The surface covered by the nanobody lay across strands, loops and the edge of a helix of a bacterial plasmid stabilization system protein. It combined a patch of aromatic and aliphatic side chains with several acidic groups and a pair of lysines. All structures and all effects on binding were predicted by computation, and none was measured.

Target sequence: MVIKYKPKFERELKTIFDFIAKDSLSRAREFRNELIAKIERTAQTPLICRKSINFDDESIRDLIFKSYVIPYAIENGAIYVLGIYKANEWQA

Starting nanobody, numbered sequentially along the chain: QVQLQESGGGLVQAGGSLRLSCAASGRTSSINSIGWFRQAPGKEREFVAAILIAYGFTKYVDSVKGRFTISRDNSKNTVYLEMNSLKPEDTAVYYCGAVVSEPISMTNPGRFDYWGQGTQVTVSS

Folding the sequences together gives this model.
């Protein structure tokens, strides 16, 4: 499936990336690369993840990566990556 | 409290275009999604299009895909529905609704917390 990254996800990922990079740029790059690879694998079988806990919509799913939750939506043969947040820190 | 006011409806020939507006006022920062629904006489209110405010993610009912576009004006608390290539079967009262509660819905009218009064759209053949 085509993957479309929403601006909120990109902003939130940048915040996480910059936090990790304060310690180690290498670890921040590894985090981002592993996350993107997992998103790409998920796009091949997008219904394997559970329904998002924050939405009343079966087409919105939660991808879990380390301690982070990545809500994404399945629509029109594409995946829309909506955001990324640490568990228990969700804000709509 | 949130108040919603629709505008932009009217009479138009088949193949024509209209732009509906949904102006929100009150506690607009609490709005999670805004949706357009329509109701023809004798029918239930049906989903047309919606937008997740924080995410800019949009959904449409299949019958309007490619013809209708929902968008948001960040500076005016207003959501628009651009309707092109209108057909007689698009004739209905169009309502905008807002979701402030969780879990956030886009398509289920029973989950919408606030509604406008509606604006009539009539498409003549």
């Amino acid at each position: 499936m085509v993957i479309k990254y929403k601006p909120k996800f990109e902003r939130e990922l940048k915040t996480i990336f910059d936090f990790i990079a304060k310690d180690s740029l290498s670890r921040a790059r590894e985090f981002r690369n592993e996350l993107i690879a997992k998103i790409e694998r998920t796009a091949q079988t997008p219904l394997i993840c559970r329904k998002s806990i924050n939405f009343d919509d079966e087409s919105i799913r939660d991808l879990i990566f380390k301690s982070y939750v990545i809500p994404y939506a399945i629509e029109n043969g594409a995946i829309y990556v909506l955001g990324i947040y640490k568990a228990n820190e969700w804000q709509a | 409290q949130v108040q919603l006011q629709e505008s932009g409806g009217g009479l138009v020939q088949a193949g024509g275009s209209l732009r509906l507006s949904c102006a929100a006022s009150g506690r607009t920062s609490s709005i999670n999604s805004i949706g357009w629904f329509r109701q023809a006489p004798g029918k239930e209110r049906e989903f047309v299009a919606a937008i997740l405010i924080a995410y800019g993610f949009t959904k449409y009912v299949d019958s309007v895909k490619g013809r209708f576009t929902i968008s948001r004006d960040n500076s005016k608390n207003t959501v628009y529905l651009e309707m092109n290539s209108l057909k007689p079967e698009d004739t209905a009262v169009y309502y905008c609704g807002a979701v402030v509660s969780e879990p956030i819905s886009m398509t289920n009218p029973g989950r919408f917390d606030y509604w406008g009064q509606g604006t009539q759209v009539t498409v003549s053949s």

In the starting model, binder CDR2 residues L52, Y55 and F57 covered a patch that included target F55, Y80 and L82. Binder K59 and framework K65 formed salt bridges with target D57 and E75, respectively, while CDR3 ran alongside target N54 to D56. Each round mutated the best design so far, termed the reference, which was initially this nanobody.

In round 1, S33A in CDR1, with T107H and F112Y in CDR3, likely made the binder much looser than the reference. None of the original residues had touched the target consistently, yet the variant could not be docked with confidence. An effect on loop shape was possible, but the contacts offered no explanation.

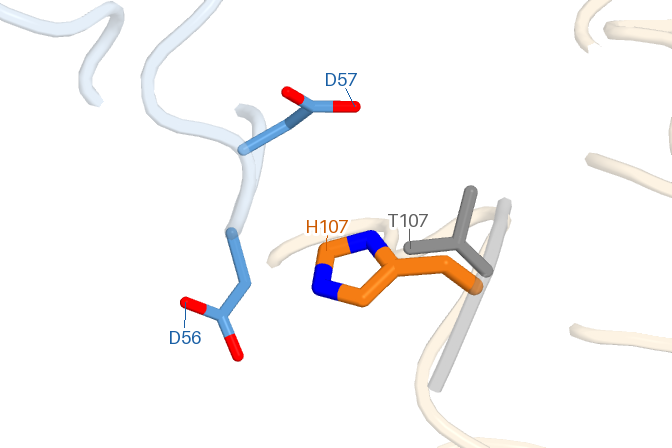
T107H near target D56 and D57, with the old side chain in gray, the new one in orange and target residues in blue. Only one of the repeated predictions is pictured each time, with dashes for its possible hydrogen bonds; only those that persist from model to model count as bonds in the text.

In round 2, I104L in CDR3 was predicted to reduce affinity sharply. The isoleucine had packed against target F55 and W90 while its backbone hydrogen-bonded to those of target N54 and D56. Leucine gave no reliable pose. Since the two are isomers, side-chain shape appeared to matter here beyond hydrophobicity.

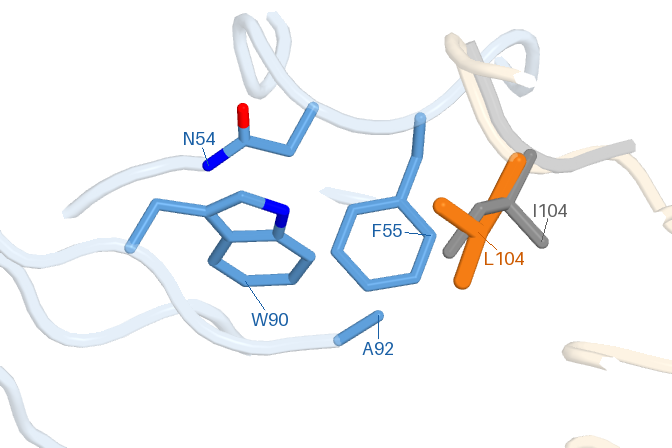
I104L beside target N54, F55, W90 and A92.

With S105D, the CDR3 mutation of round 3, the modelled binder held the target far less firmly. The serine had only grazed target D56, and the variant had no dependable placement. An added carboxylate may have been repelled by target D56 and D57.

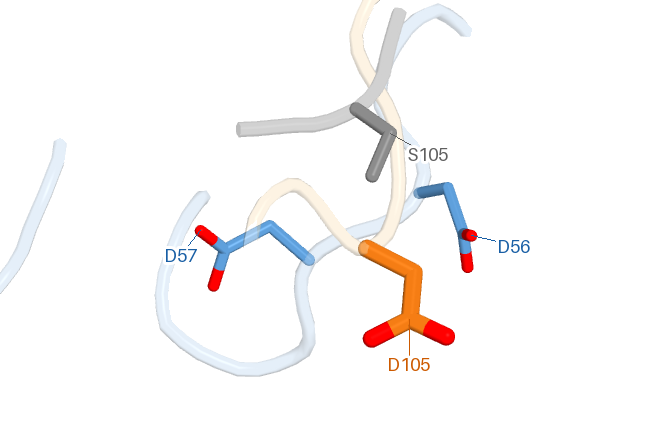
S105D near target D56 and D57, with the variant laid onto the reference pose.

In round 4, the binder carrying Y55L in CDR2 showed a large predicted loss of affinity against the reference. The tyrosine had rested on target K8, F55 and L82, whereas leucine left the binding mode unresolved. Leucine presumably could not reproduce that packing in the otherwise unchanged loop.

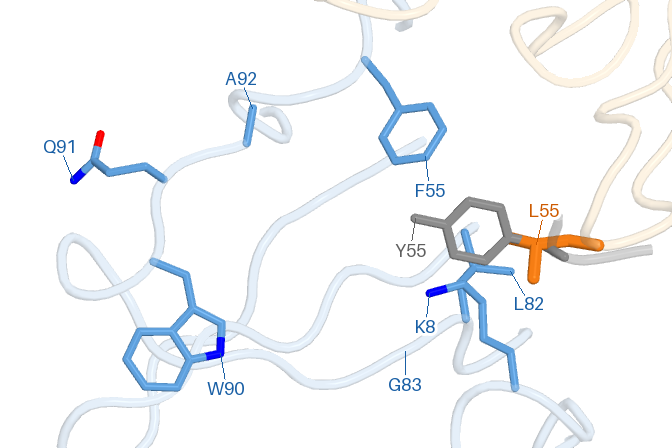
Y55L among target K8, F55, L82 and W90.

In round 5, the binder with Y55N in CDR2 and R111L in CDR3 was computed to underperform the reference by a wide margin. A small polar residue replaced the ring lying on target F55 and L82, and leucine removed the charge that had paired with target D56. No credible pose emerged, and either mutation could have been responsible.

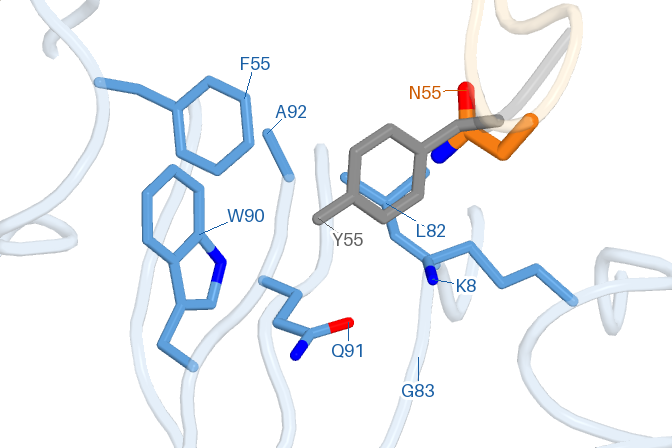
Y55N near target K8, F55 and L82, with the variant laid onto the reference pose.

In round 6, R111K in CDR3 likely made the binder tighter, and the variant became the reference. Arginine had formed a salt bridge with target D56, which lysine only brushed. The contacts did not account for the gain, but they suggested that this bridge was dispensable, at least while the positive charge remained.

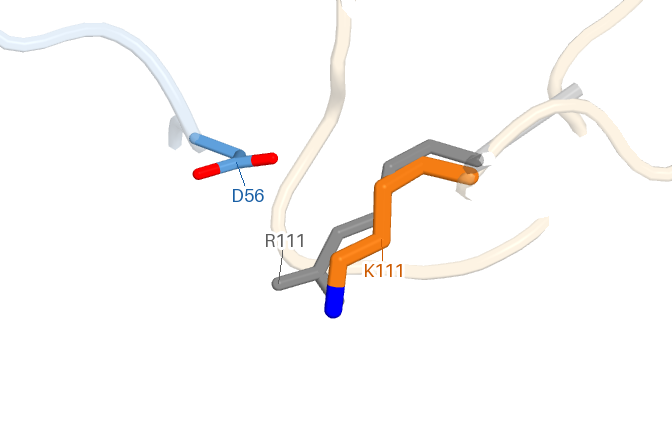
R111K beside target D56.

In round 7, Y55V and G56L in CDR2, with E102R in CDR3, were predicted to enhance affinity, and all were carried forward. Valine gave up the tyrosine's packing on target F55 and its hydrogen bond to W90, but kept K8 and L82, reached K6 and made a backbone hydrogen bond with A92. Binder A54 also settled against target Q91 and A92, bonding to the latter's backbone, and binder L56 hydrogen-bonded through its backbone to target K6, which glycine had only skimmed in the reference.

Where binder E102 had simply lain against target W90, arginine formed a salt bridge with E89 and hydrogen bonds to N54 and the W90 backbone, although binder I104 lost its packing on W90. The charge reversal plausibly suited the acidic E89, and the smaller valine may have admitted the target's C-terminus, but the round did not separate these contributions.

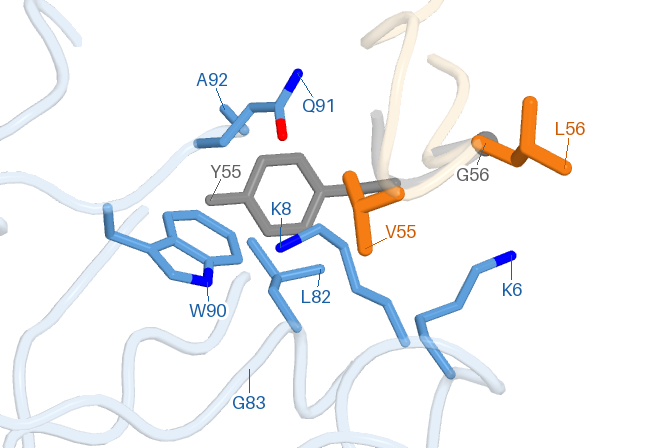
Y55V and G56L near target K6, K8, L82 and A92.

With I53T and F57Y in CDR2 and R102S in CDR3, the binder of round 8 was predicted to hold the target much less firmly. Position 53 stayed marginal to target A92, and tyrosine kept the packing on target A73, Y80 and L82 while exchanging packing on E75 for a hydrogen bond. Serine, however, retained none of the arginine's contacts. Binder A54 also lost its packing on target Q91 and A92, and binder L56 its bond to K6. The missing arginine was a plausible but unisolated cause.

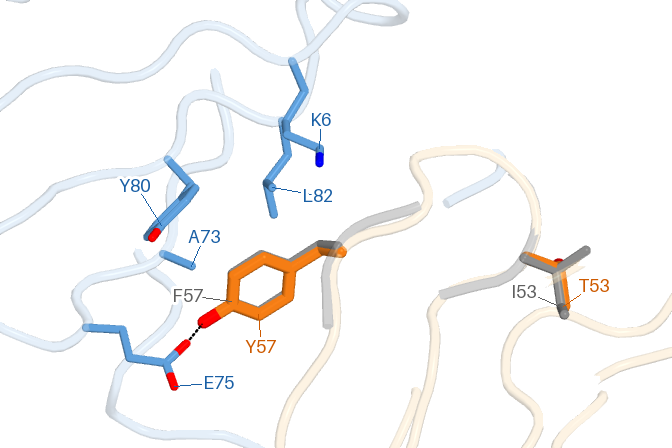
F57Y and I53T, with target K6, A73, E75, Y80 and L82.

In round 9, the binder carrying I53R, A54S and V55F, all in CDR2, showed a steep fall in computed affinity. The original alanine and valine had both hydrogen-bonded to the backbone of target A92, which the isoleucine scarcely touched. The variant found no convincing pose, perhaps because larger residues crowded this close approach.

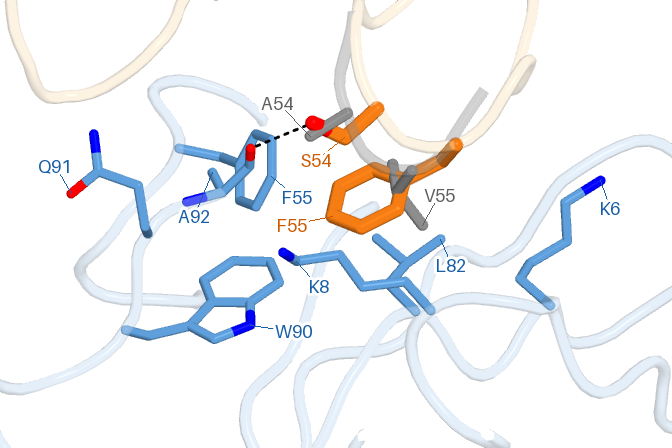
V55F and A54S near target K6, K8, L82, Q91 and A92.

In round 10, the binder with A54G and L56Y in CDR2 and I104R in CDR3 was predicted to fall far short of the reference. Glycine removed the methyl group nestled among target K8, Q91 and A92, tyrosine enlarged the residue bonded to K6, and arginine put a charge where isoleucine had met target F55. The pose became uncertain, and no individual mutation could be blamed.

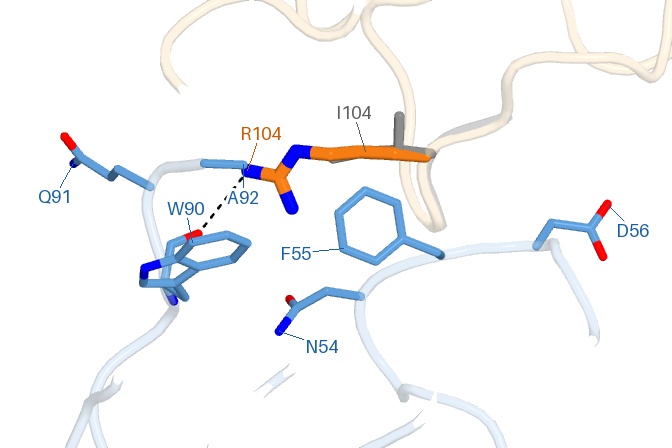
I104R near target N54, F55, D56 and W90.

In round 11, S29D in CDR1 and V55F in CDR2 likely made the binder looser. Position 29 had no persistent target contact before or after. Phenylalanine kept target K8 and L82 and reached F55 and W90, and binder R102 gained packing on W90. However, the contact with target K6 disappeared, as did the backbone bonds from binder positions 54 and 55 to A92 and the packing of binder A54 on Q91 and A92. The ring seemed to gain packing at the cost of backbone pairing.

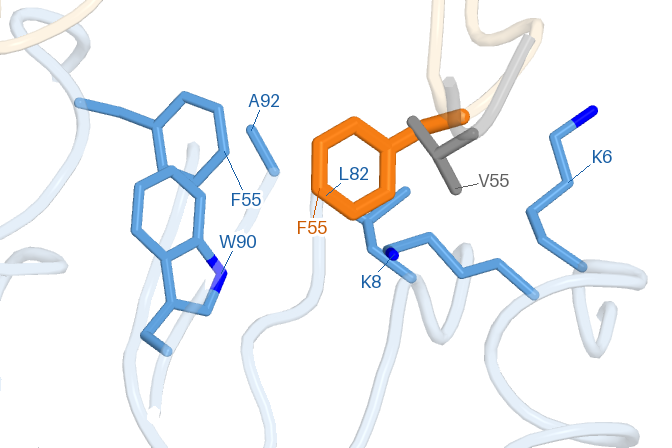
V55F among target K6, K8, F55, L82, W90 and A92.

In round 12, K59R in CDR2 and P103V in CDR3 were predicted to reduce affinity greatly. Arginine kept the lysine's bonds to target D57 and S59 and added a salt bridge with E75, while valine packed on target F55 and D56 as proline had. Elsewhere, binder N32 reached target A92, but binder A54 lost its packing on Q91 and A92, and binder R102 its bond to N54. Losing the rigid proline may have shifted CDR3, although the local contacts did not explain so large a decline.

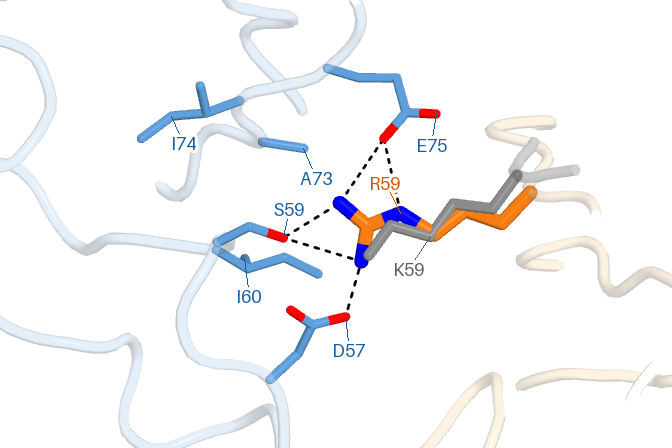
K59R near target D57, S59 and E75.

With I104T in CDR3, the modelled binder of round 13 held the target far more weakly. Threonine kept the β-branching of the isoleucine that had packed on target F55, but was smaller and more polar, and no trustworthy pose remained. Together with I104L, this suggested a need for both the shape and the nonpolar bulk of isoleucine.

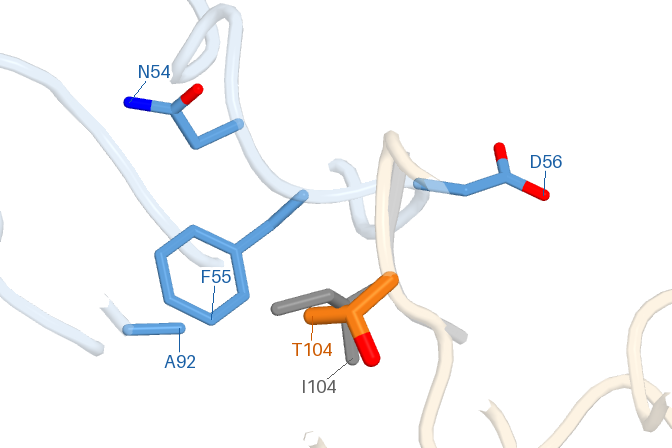
I104T beside target N54, F55, D56 and A92.

In round 14, the binder carrying I53W in CDR2 and P109E in CDR3 showed a predicted gain in affinity and became the reference. Tryptophan, like isoleucine, made only glancing contact with target A92, and position 109 had no lasting contact in either form. Binder A54 even lost its packing on A92. The contacts thus left the gain unexplained, though an effect on loop conformation was conceivable.

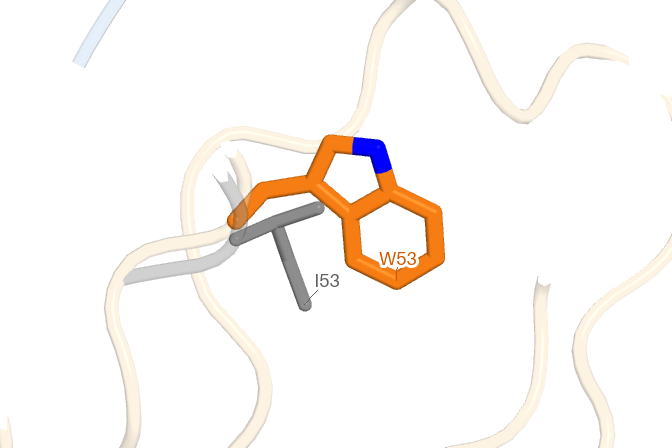
I53W, with no target residue close enough to be drawn.

In round 15, the binder with R102F in CDR3 was computed to underperform the reference severely. Phenylalanine packed against target N54 and W90 but could supply neither the salt bridge with E89 nor the hydrogen bonds to N54 and the W90 backbone. This single mutation supported the inference that the site favored a positively charged hydrogen-bond donor.

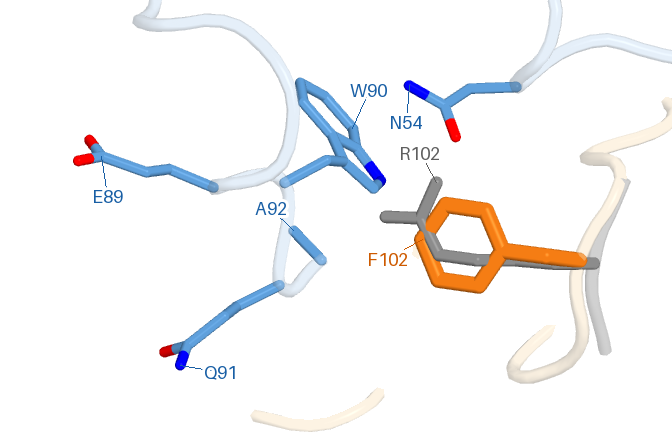
R102F near target N54, E89 and W90.

In round 16, P103G in CDR3 likely made the binder much looser. Proline had packed on target F55 and D56, whereas glycine merely skirted N54 and D56, and binder R102 lost its bonds to N54 and W90. New hydrogen bonds from binder I31 and N32 to target Q91, and from binder N108 to D56, did not compensate. Since the valine variant had also disturbed R102, proline probably helped to position its neighbor.

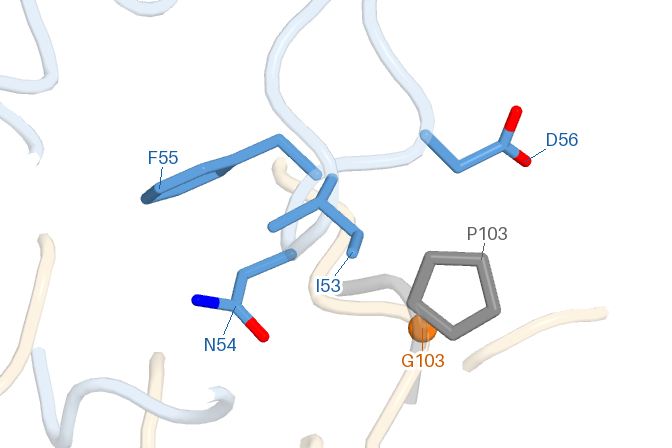
P103G beside target I53, N54, F55 and D56.

In round 17, A54N and F57Y in CDR2, with I104R in CDR3, were predicted to reduce affinity substantially. Asparagine kept target K8 and the backbone bond to A92, but traded packing on Q91 for A92, and tyrosine again hydrogen-bonded to target E75. Arginine preserved the isoleucine's contacts and added packing on target N54 and A92 and hydrogen bonds to N54 and the W90 backbone. Meanwhile, binder R102 lost its bond to that backbone, binder K59 its packing on E75, and binder K65 its bond to N76. The new contacts may have displaced more useful ones, though no mutation was isolated.

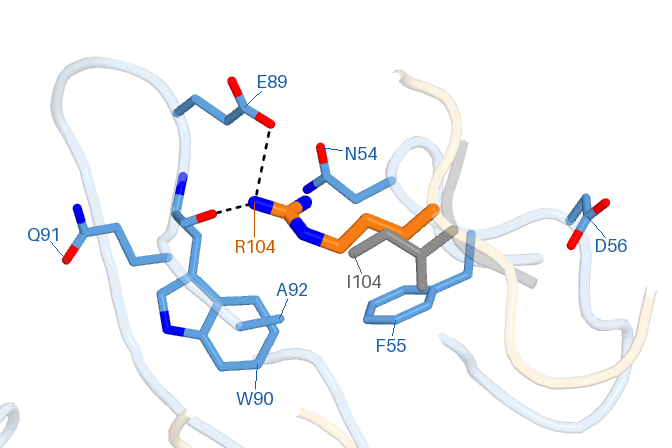
I104R among target N54, F55, D56, E89, W90 and A92.

The best design overall came from round 14 and carried I53W, Y55V, G56L, E102R, P109E and R111K. It was predicted to bind far better than the starting nanobody, with a confidently modelled interface.

Final sequence: QVQLQESGGGLVQAGGSLRLSCAASGRTSSINSIGWFRQAPGKEREFVAAILWAVLFTKYVDSVKGRFTISRDNSKNTVYLEMNSLKPEDTAVYYCGAVVSRPISMTNEGKFDYWGQGTQVTVSS

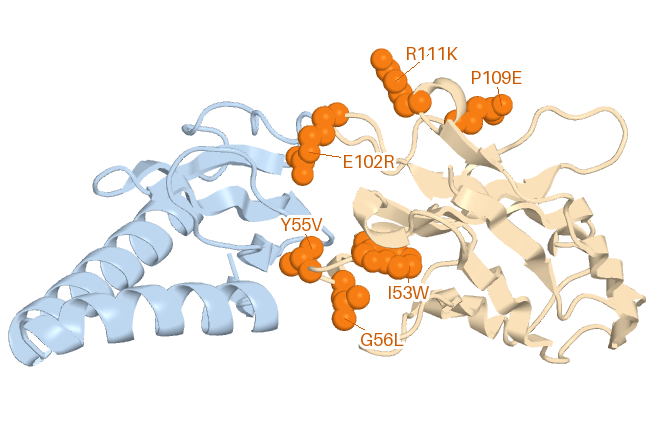
The whole final complex, with the target in pale blue, the binder in pale orange and side chains that differ from the start as orange spheres.

The predictions favored a CDR2 with small residues, A54 and V55, pairing with the backbone of target A92, and with L56 bonding through its backbone to target K6. Valine was tested only alongside G56L and E102R. Binder L52 and F57 supplied nonpolar cover for target F55 and for the A73, Y80 and L82 patch, while binder K59 and K65 met the acidic D57 and E75. In CDR3, single mutations gave the clearest preferences: arginine at 102 facing target E89, rigid proline at 103, and isoleucine at 104 against target F55. The models disfavored replacing any of these three or placing an aspartate at 105 near target D56, and designs that enlarged position 54 or restored a ring at 55 also fared worse. Additional contacts were no guarantee of higher predicted affinity when they came at the expense of the established ones.